# Side-chain replacements in a nanobody against archaeal SRP19

Target, the signal recognition particle 19 kDa protein (SRP19) from Archaea: MGHGDDMVIWLANIDAARSRSEGRKLAKGVSLKGPQLKELSKAAHNIGLQSQRESEKKYPKDRANTDAPLDGRITVTKKYSKSKTLKLLADEVRRLRKEKSDQ

Starting nanobody: QVQLVESGGGLVQAGDSLRLSCAASGRTSDIRRMAWFRQAPGKEREFVAAILLIISVAYYADSVRGRFTISKDNAKNTVNLRMNSLKSEDTAIYYCAASLSYRLNGLKPPEQYDYWGQGTQVTVSS

Predicted structure:
Amino acid sequence: MGHGDDMVIWLANIDAARSRSEGRKLAKGVSLKGPQLKELSKAAHNIGLQSQRESEKKYPKDRANTDAPLDGRITVTKKYSKSKTLKLLADEVRRLRKEKSDQ
Amino acid sequence: QVQLVESGGGLVQAGDSLRLSCAASGRTSDIRRMAWFRQAPGKEREFVAAILLIISVAYYADSVRGRFTISKDNAKNTVNLRMNSLKSEDTAIYYCAASLSYRLNGLKPPEQYDYWGQGTQVTVSS
């Protein structure tokens, strides 16, 4: 159950495949190709935020488009601005992806 | 392979200001956090301040909050500690530290940092 202090992060907000009009809120070069809710949740945990996944939520601008995917969202503890939170999440996901590939 | 070099230490009088710098070299693009610790004679190394580099958010020990400022500068691989209103109890060797991850265990334990400088002496006389 979220408090009034929770922040919503949509996959669309950090998806390099989306335009800004489609919901991206980070520059394309620092956004993620193919972001997944489970890696966002792990990244949130690693940067010290509590989170809850809502995988069956549709991004608001996609709701009129029946072909748009159900990308989902997480809610996280409100600790930084949304812009800073997105930067940290994306950077931590990139770090986790690099860690997996360094076998 | 990150090397850290502190500079800017010295002898000052109580009430003075001093600016420490920490220059990082090597594989600096992987650094996520930088911090200052200090160690007075006969005491354990204690946390002073830390900064999350990508978002420039700073954290401070209670004993220095409001007097010290940690920041990164436009030289990219340098983190500074501006120390205002210095007190005799600020006398210590100041160490720069760096971590390659954000880590859940917080910012204060020294074991959360992967690389350390050699330290720079700050002496505050009354």
């Amino acid at each position: 159950m979220g408090h009034g202090d929770d922040m919503v992060i949509w996959l669309a907000n950090i998806d390099a495949a989306r335009s800004r009009s489609e919901g991206r809120k980070l520059a394309k070069g620092v956004s993620l190709k193919g972001p997944q809710l489970k890696e966002l949740s792990k990244a949130a945990h690693n940067i010290g935020l509590q989170s809850q996944r809502e995988s069956e939520k549709k991004y608001p601008k996609d709701r009129a488009n029946t072909d748009a995917p159900l990308d989902g969202r997480i809610t996280v503890t409100k600790k930084y601005s949304k812009s800073k939170t997105l930067k940290l999440l994306a950077d931590e996901v990139r770090r986790l992806r690099k860690e997996k590939s360094d076998q | 392979q990150v090397q850290l070099v502190e500079s800017g230490g010295g002898l000052v009088q109580a009430g003075d200001s001093l600016r420490l710098s920490c220059a990082a070299s090597g594989r600096t693009s992987d650094i996520r956090r930088m911090a200052w610790f200090r160690q007075a004679p006969g005491k354990e190394r204690e946390f002073v301040a830390a900064i999350l580099l990508i978002i420039s958010v700073a954290y401070y020990a209670d004993s220095v909050r409001g007097r010290f400022t940690i920041s990164k500068d436009n030289a990219k691989n340098t983190v500074n500690l501006r120390m205002n209103s210095l007190k005799s109890e600020d006398t210590a060797i100041y160490y720069c530290a760096a971590s390659l991850s954000y880590r859940l265990n917080g910012l204060k334990p020294p074991e959360q940092y992967d690389y350390w400088g050699q330290g720079t002496q700050v002496t505050v006389s009354s």

The site combined a hydrophobic patch (target I47, Y80 and L88) with charged helical residues, including K84, K87, D91, R95 and K98. The nanobody's CDR1 met D91, R95 and K98, CDR2 lay against Y80 through D91, and CDR3 reached I47, L88 and their neighbors. Numbering is sequential along each chain and follows no antibody scheme.

All structures and outcomes here were computed, and none was confirmed by experiment. Each variant was built on the current lead, initially the starting nanobody, and compared with it.

## I to R at position 54, S to T at position 101

This pair was predicted to loosen the binder's hold greatly. Binder I54 in CDR2 had packed against target D91, and S101 in CDR3 against target R95. Arginine might have paired with D91, but the variant had no reliable docking geometry in which to check.

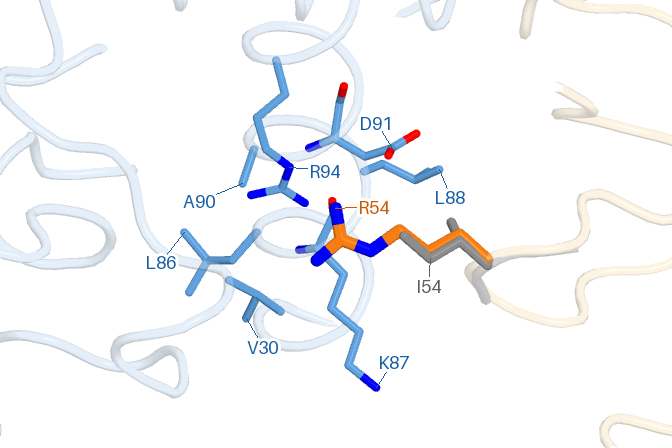
I to R at position 54 overlaid on the lead's pose near target K87, L88 and D91, with the old side chain gray, the new one orange and target residues blue. Throughout, dashed lines are the polar contacts of just the one model drawn; the text goes by what most predictions agree on, which may be fewer bonds.

## I to R at position 55, S to T at position 101

The variant showed a large loss in predicted affinity and could not be placed with confidence. Binder I55 had nestled among target Y80, K84, K87 and L88. A positive charge between two lysines was plausibly unwelcome, although the threonine could also have contributed.

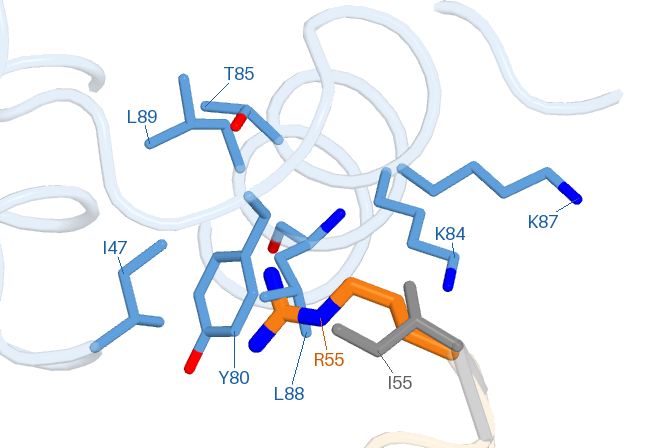
I to R at position 55 overlaid on the lead's pose, with target Y80, K84, K87 and L88.

## I to M at position 55

This replacement alone sharply weakened the modelled association, leaving no dependable pose. Methionine is hydrophobic too, but longer, unbranched and more flexible. The patch around target Y80 and L88 therefore seemed to require isoleucine's shape as well as its nonpolar character.

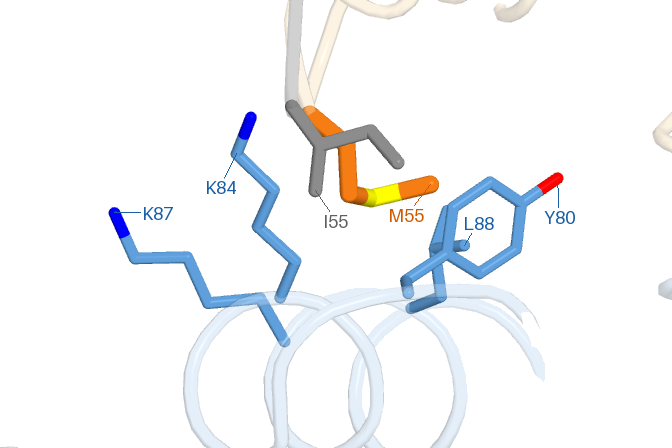
I to M at position 55 overlaid on the lead's pose, with target Y80, K84, K87 and L88.

## R to E at position 32, Y to F at position 102

Predicted engagement fell far below the current lead's, and the docking became uncertain. Binder R32 in CDR1 had formed a salt bridge with target D91, while Y102 in CDR3 hydrogen-bonded to it and packed on I47, L88 and E92. Reversing the charge and removing the hydroxyl took away both polar partners of D91, so either could have mattered.

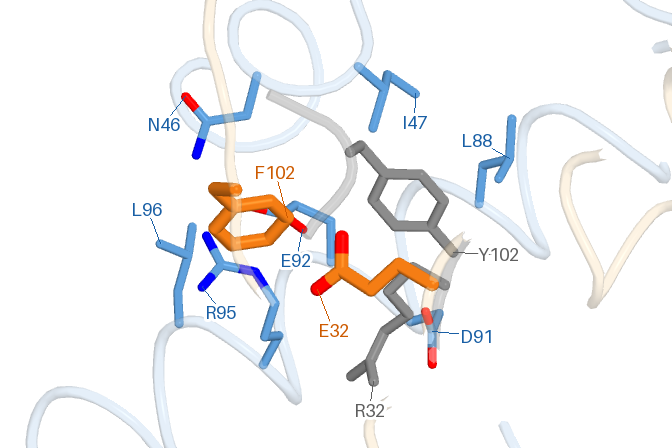
Y to F at position 102 and R to E at position 32 overlaid on the lead's pose, with target I47, L88, D91 and R95.

## I to Y at position 55, V to D at position 57

These replacements yielded a binder expected to grip much less firmly, with no trustworthy pose. Both original side chains had rested on target Y80 and K84. Tyrosine may have been too bulky, and aspartate gave up nonpolar surface, but their effects could not be separated.

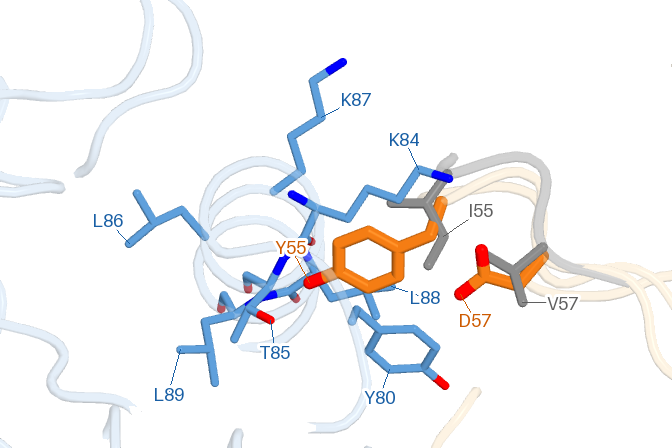
I to Y at position 55 and V to D at position 57 overlaid on the lead's pose, with target Y80, K84 and L88.

## L to F at position 52, I to Y at position 55

The predicted hold was far looser. Binder L52 had only grazed target Y80, close to where I55 packed. Two aromatic rings could have crowded this part of CDR2, though no convincing complex emerged to show it.

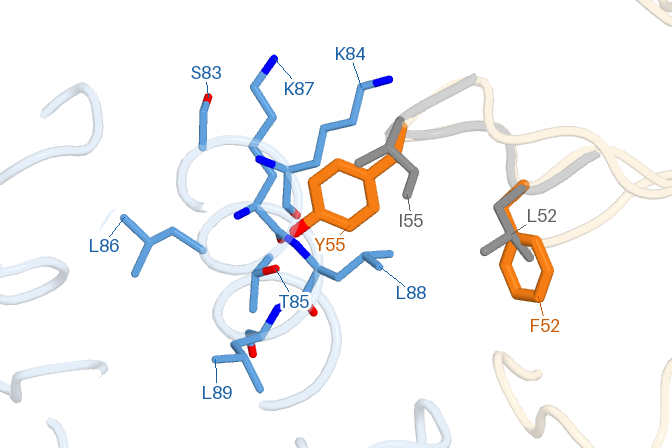
I to Y at position 55 and L to F at position 52 overlaid on the lead's pose, with target K84, K87 and L88.

## R to G at position 32, I to F at position 54

Computed affinity dropped steeply, and the binder's placement was unresolved. Both positions had touched target D91. Glycine could not supply the salt bridge, and phenylalanine added bulk beside it, either of which might explain the loss.

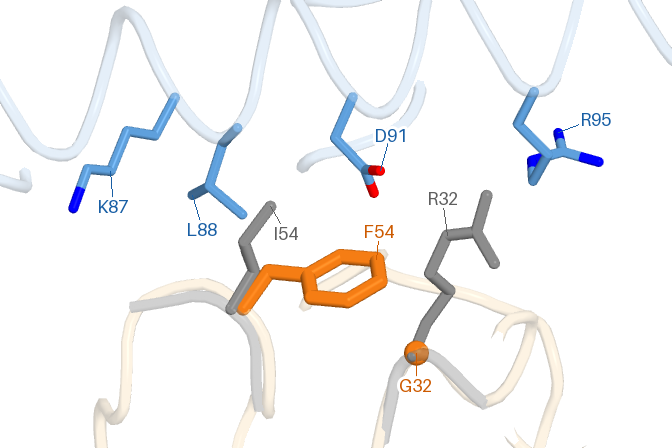
I to F at position 54 and R to G at position 32 overlaid on the lead's pose, with target K87, L88, D91 and R95.

## I to V at position 55, P to R at position 109

This pair weakened the predicted association. Binder V55, one carbon smaller, still packed on target K84, K87 and L88 but no longer on Y80. Binder S101 also lost its packing with target R95, as did Y102 with E92. Position 109 made no stable contact either way, making valine the likelier cause, though it was not tested alone.

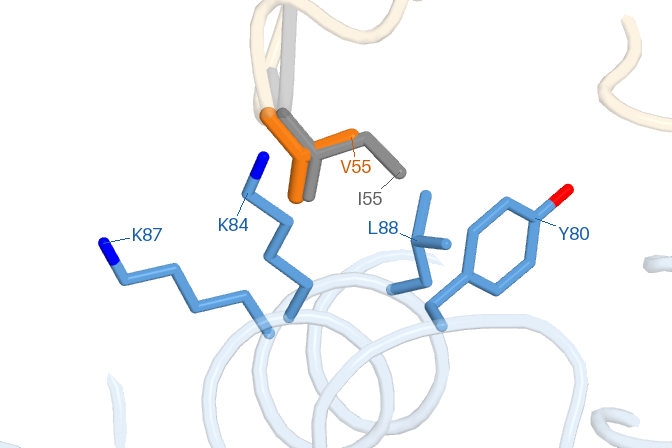
I to V at position 55, with target Y80, K84, K87 and L88.

## R to D at position 32, Y to W at position 59

Modelled engagement was greatly reduced, with no credible pose. Aspartate would have faced the like charge of target D91. Tryptophan lacked the hydroxyl of binder Y59, the CDR2 residue that had hydrogen-bonded to target Y80. The starting nanobody remained the current lead.

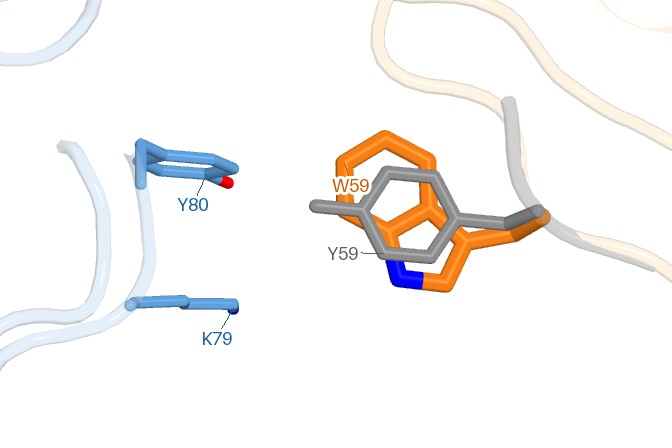
Y to W at position 59 overlaid on the lead's pose, with target K79 and Y80.

## L to I at position 52

This replacement yielded a binder predicted to grip more firmly, and it became the current lead. Binder I52 brushed target L88 as well as Y80, while S101 stopped packing on target R95. Such light contacts hardly explained the gain, though branching nearer the backbone may have steadied CDR2.

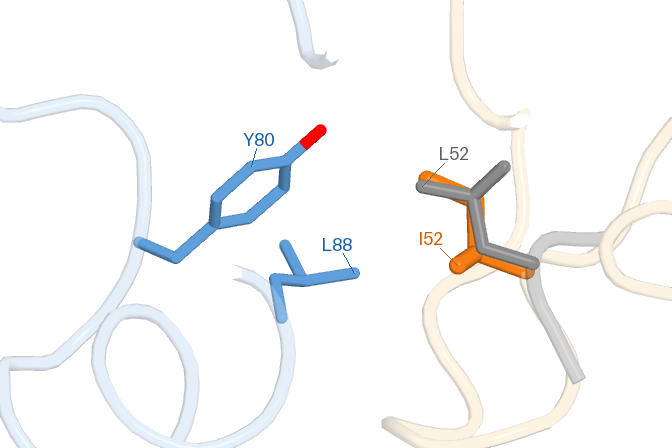
L to I at position 52, with target Y80 and L88.

## R to K at position 27, I to L at position 52

The expected hold was looser. Binder R27 in CDR1 had sat near the like charge of target K98, whereas K27 made no lasting contact. Restoring leucine lost the light touch on target L88, although binder I54 now packed there. The result agreed with a preference for I52 but did not isolate it.

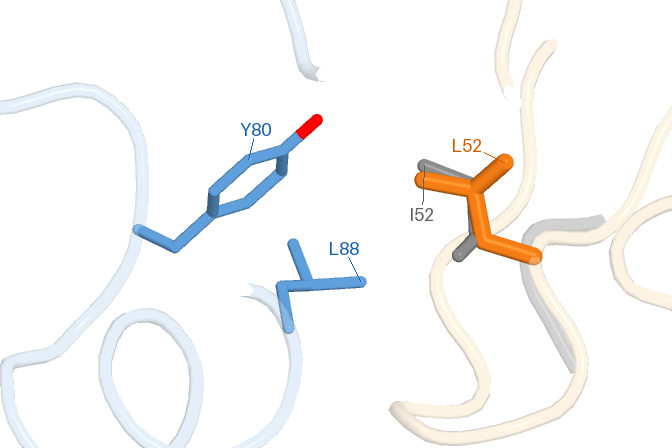
I to L at position 52, with target Y80 and L88.

## S to R at position 101, L to I at position 104

Predicted affinity rose, and both CDR3 replacements were carried forward. Binder S101 had no consistent contact in the current lead, but R101 lay along target R95, despite their like charges, and formed a salt bridge with E99. Binder L104 had only skimmed target N46, I47, K79 and Y80, whereas I104 packed on I47 and Y80. Either new interaction could have produced the gain.

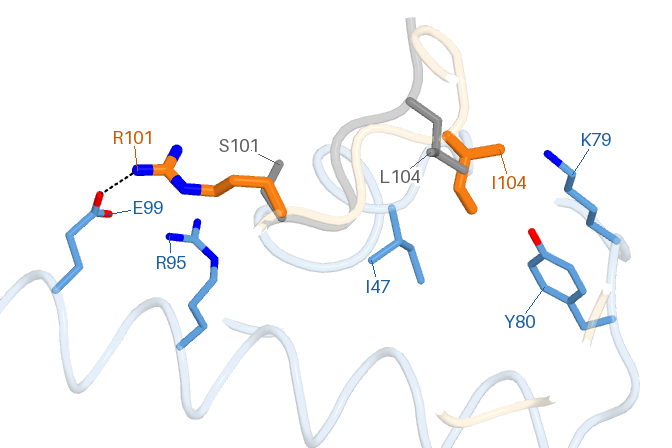
L to I at position 104 and S to R at position 101, with target I47, Y80, R95 and E99.

## R to Y at position 32, R to L at position 101

The computed association weakened drastically, and no clear pose remained. Both binder arginines had packed on target R95, with R32 bridging to D91 and R101 to E99. Neutral side chains could preserve neither salt bridge.

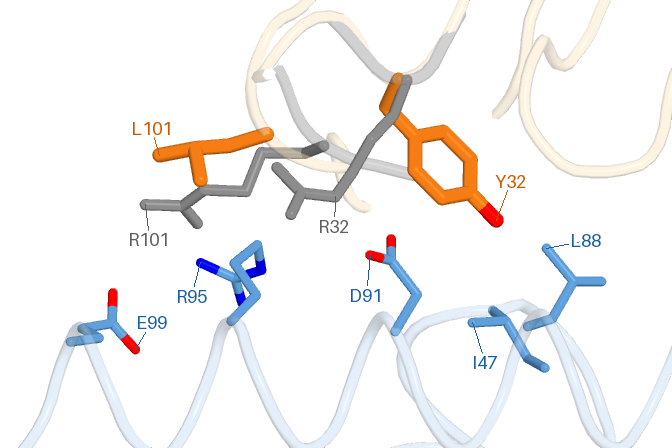
R to Y at position 32 and R to L at position 101 overlaid on the lead's pose, with target D91, R95 and E99.

## I to L at position 54, R to T at position 101

Predicted engagement was comparable to the current lead's, so neither replacement was kept. Binder L54 added packing on target K87 and L88 to its D91 contact. T101 lost the E99 salt bridge and scarcely reached R95, and binder V57 came off target K84. Either these changes offset each other or the E99 bridge contributed little.

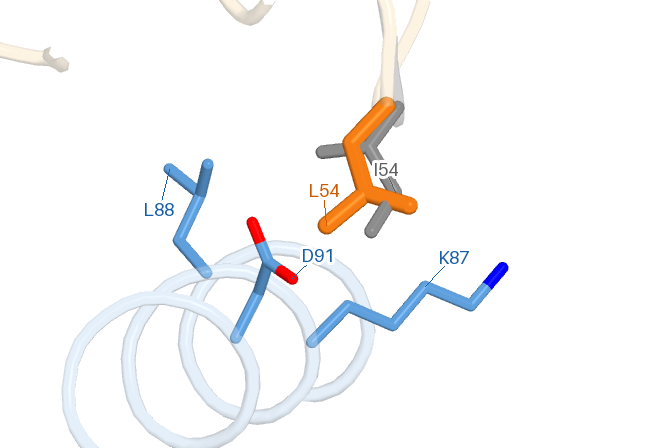
I to L at position 54, with target K87, L88 and D91.

## R to T at position 32, Y to F at position 59

The resulting binder was modelled to grip far less firmly and had no well-defined placement. Threonine could not form a salt bridge with target D91, and phenylalanine lacked the hydroxyl for bonding to Y80. Again, the loss of R32 coincided with a large drop, but alongside another replacement.

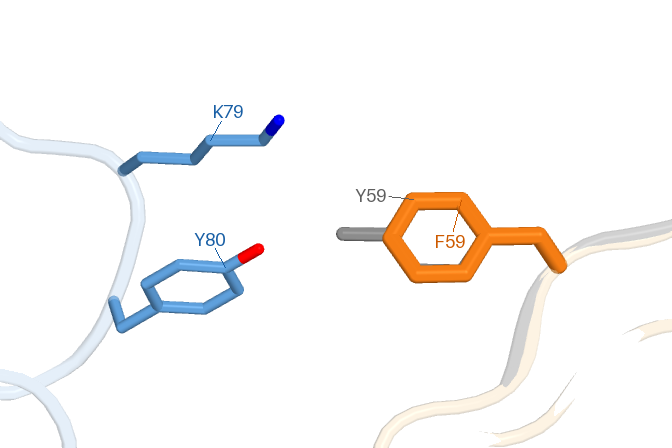
Y to F at position 59 overlaid on the lead's pose, with target K79 and Y80.

## V to E at position 57

The predicted hold was about the same, and the current lead stood. Binder E57 kept the packing on target Y80 and traded packing on K84 for a salt bridge. Exposed ion pairs often gain little, because both charges must give up some water.

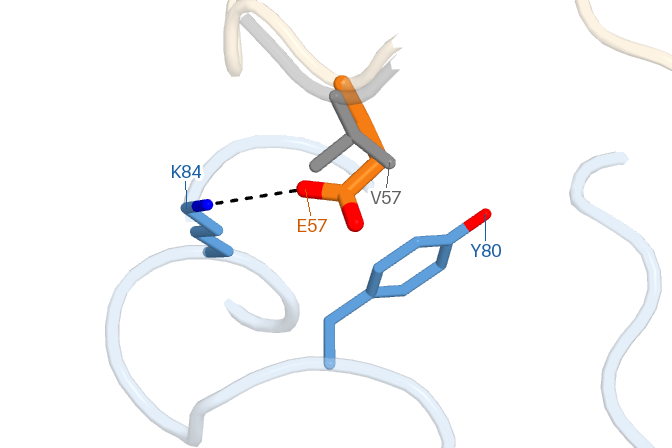
V to E at position 57, with target Y80 and K84.

## V to E at position 57, G to S at position 106

This variant gained predicted affinity and became the current lead. Binder E57 again paired with target K84. Position 106 made no persistent contact before or after, but neighboring N105 gained a hydrogen bond to the backbone of target G48. Since E57 alone had been neutral, serine apparently made the difference in this background, perhaps by restraining CDR3.

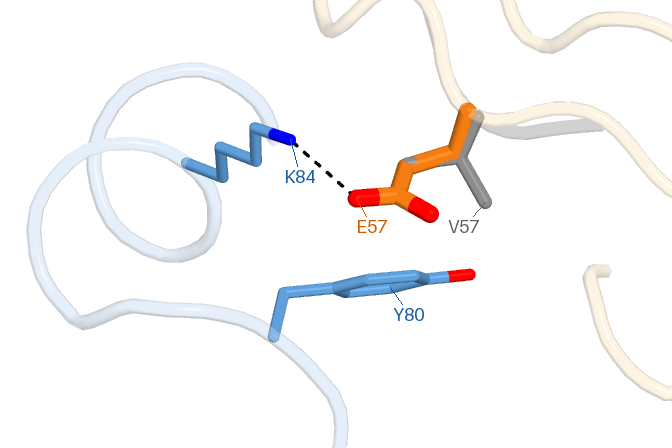
V to E at position 57, with target Y80 and K84.

## I to L at position 54, P to Q at position 109

These replacements left the modelled association essentially unchanged and were not retained. Binder L54 again reached target K87 and L88 as well as D91, but I55 lost its packing on K87, suggesting that contact was merely redistributed. Position 109 still had no steady partner.

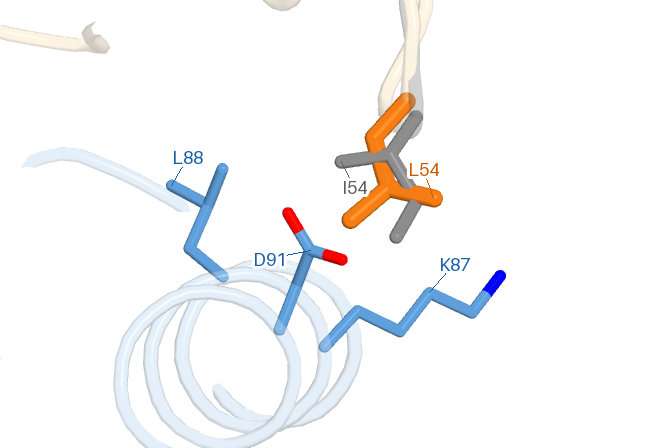
I to L at position 54, with target K87, L88 and D91.

## The final design and what the target favored

Best design overall: QVQLVESGGGLVQAGDSLRLSCAASGRTSDIRRMAWFRQAPGKEREFVAAIILIISEAYYADSVRGRFTISKDNAKNTVNLRMNSLKSEDTAIYYCAASLRYRINSLKPPEQYDYWGQGTQVTVSS

It carried I52, E57, R101, I104 and S106, and was predicted to bind far better than the start, with a confidently modelled interface.

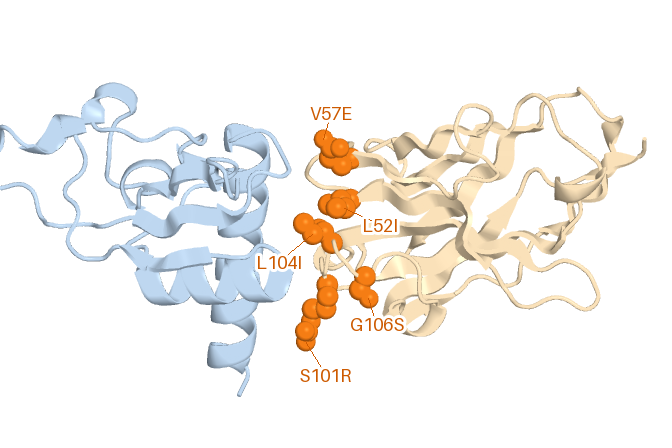
The final complex, with the target pale blue, the binder pale orange and side chains that differ from the start as orange spheres.

The predictions favored branched hydrophobic side chains over the target's I47, Y80 and L88 patch: isoleucine at binder positions 55 and 52 and, less certainly, at 104. In the final model, the backbones of binder R103 and I104 also hydrogen-bonded to that of target I47, and N105 bonded to G48, with serine at 106 possibly supporting the loop.

They also favored keeping binder R32 and Y102 against target D91, and Y59 against Y80, although none was replaced alone. Binder E57 and R101 complemented target K84 and E99, but neither salt bridge was shown to help by itself, and position 54 appeared to accept isoleucine or leucine.

The changes to avoid, by these predictions, were any of the tested departures from I55, even to methionine, along with loss of the positive charge at position 32 and, more tentatively, added aromatic bulk in CDR2.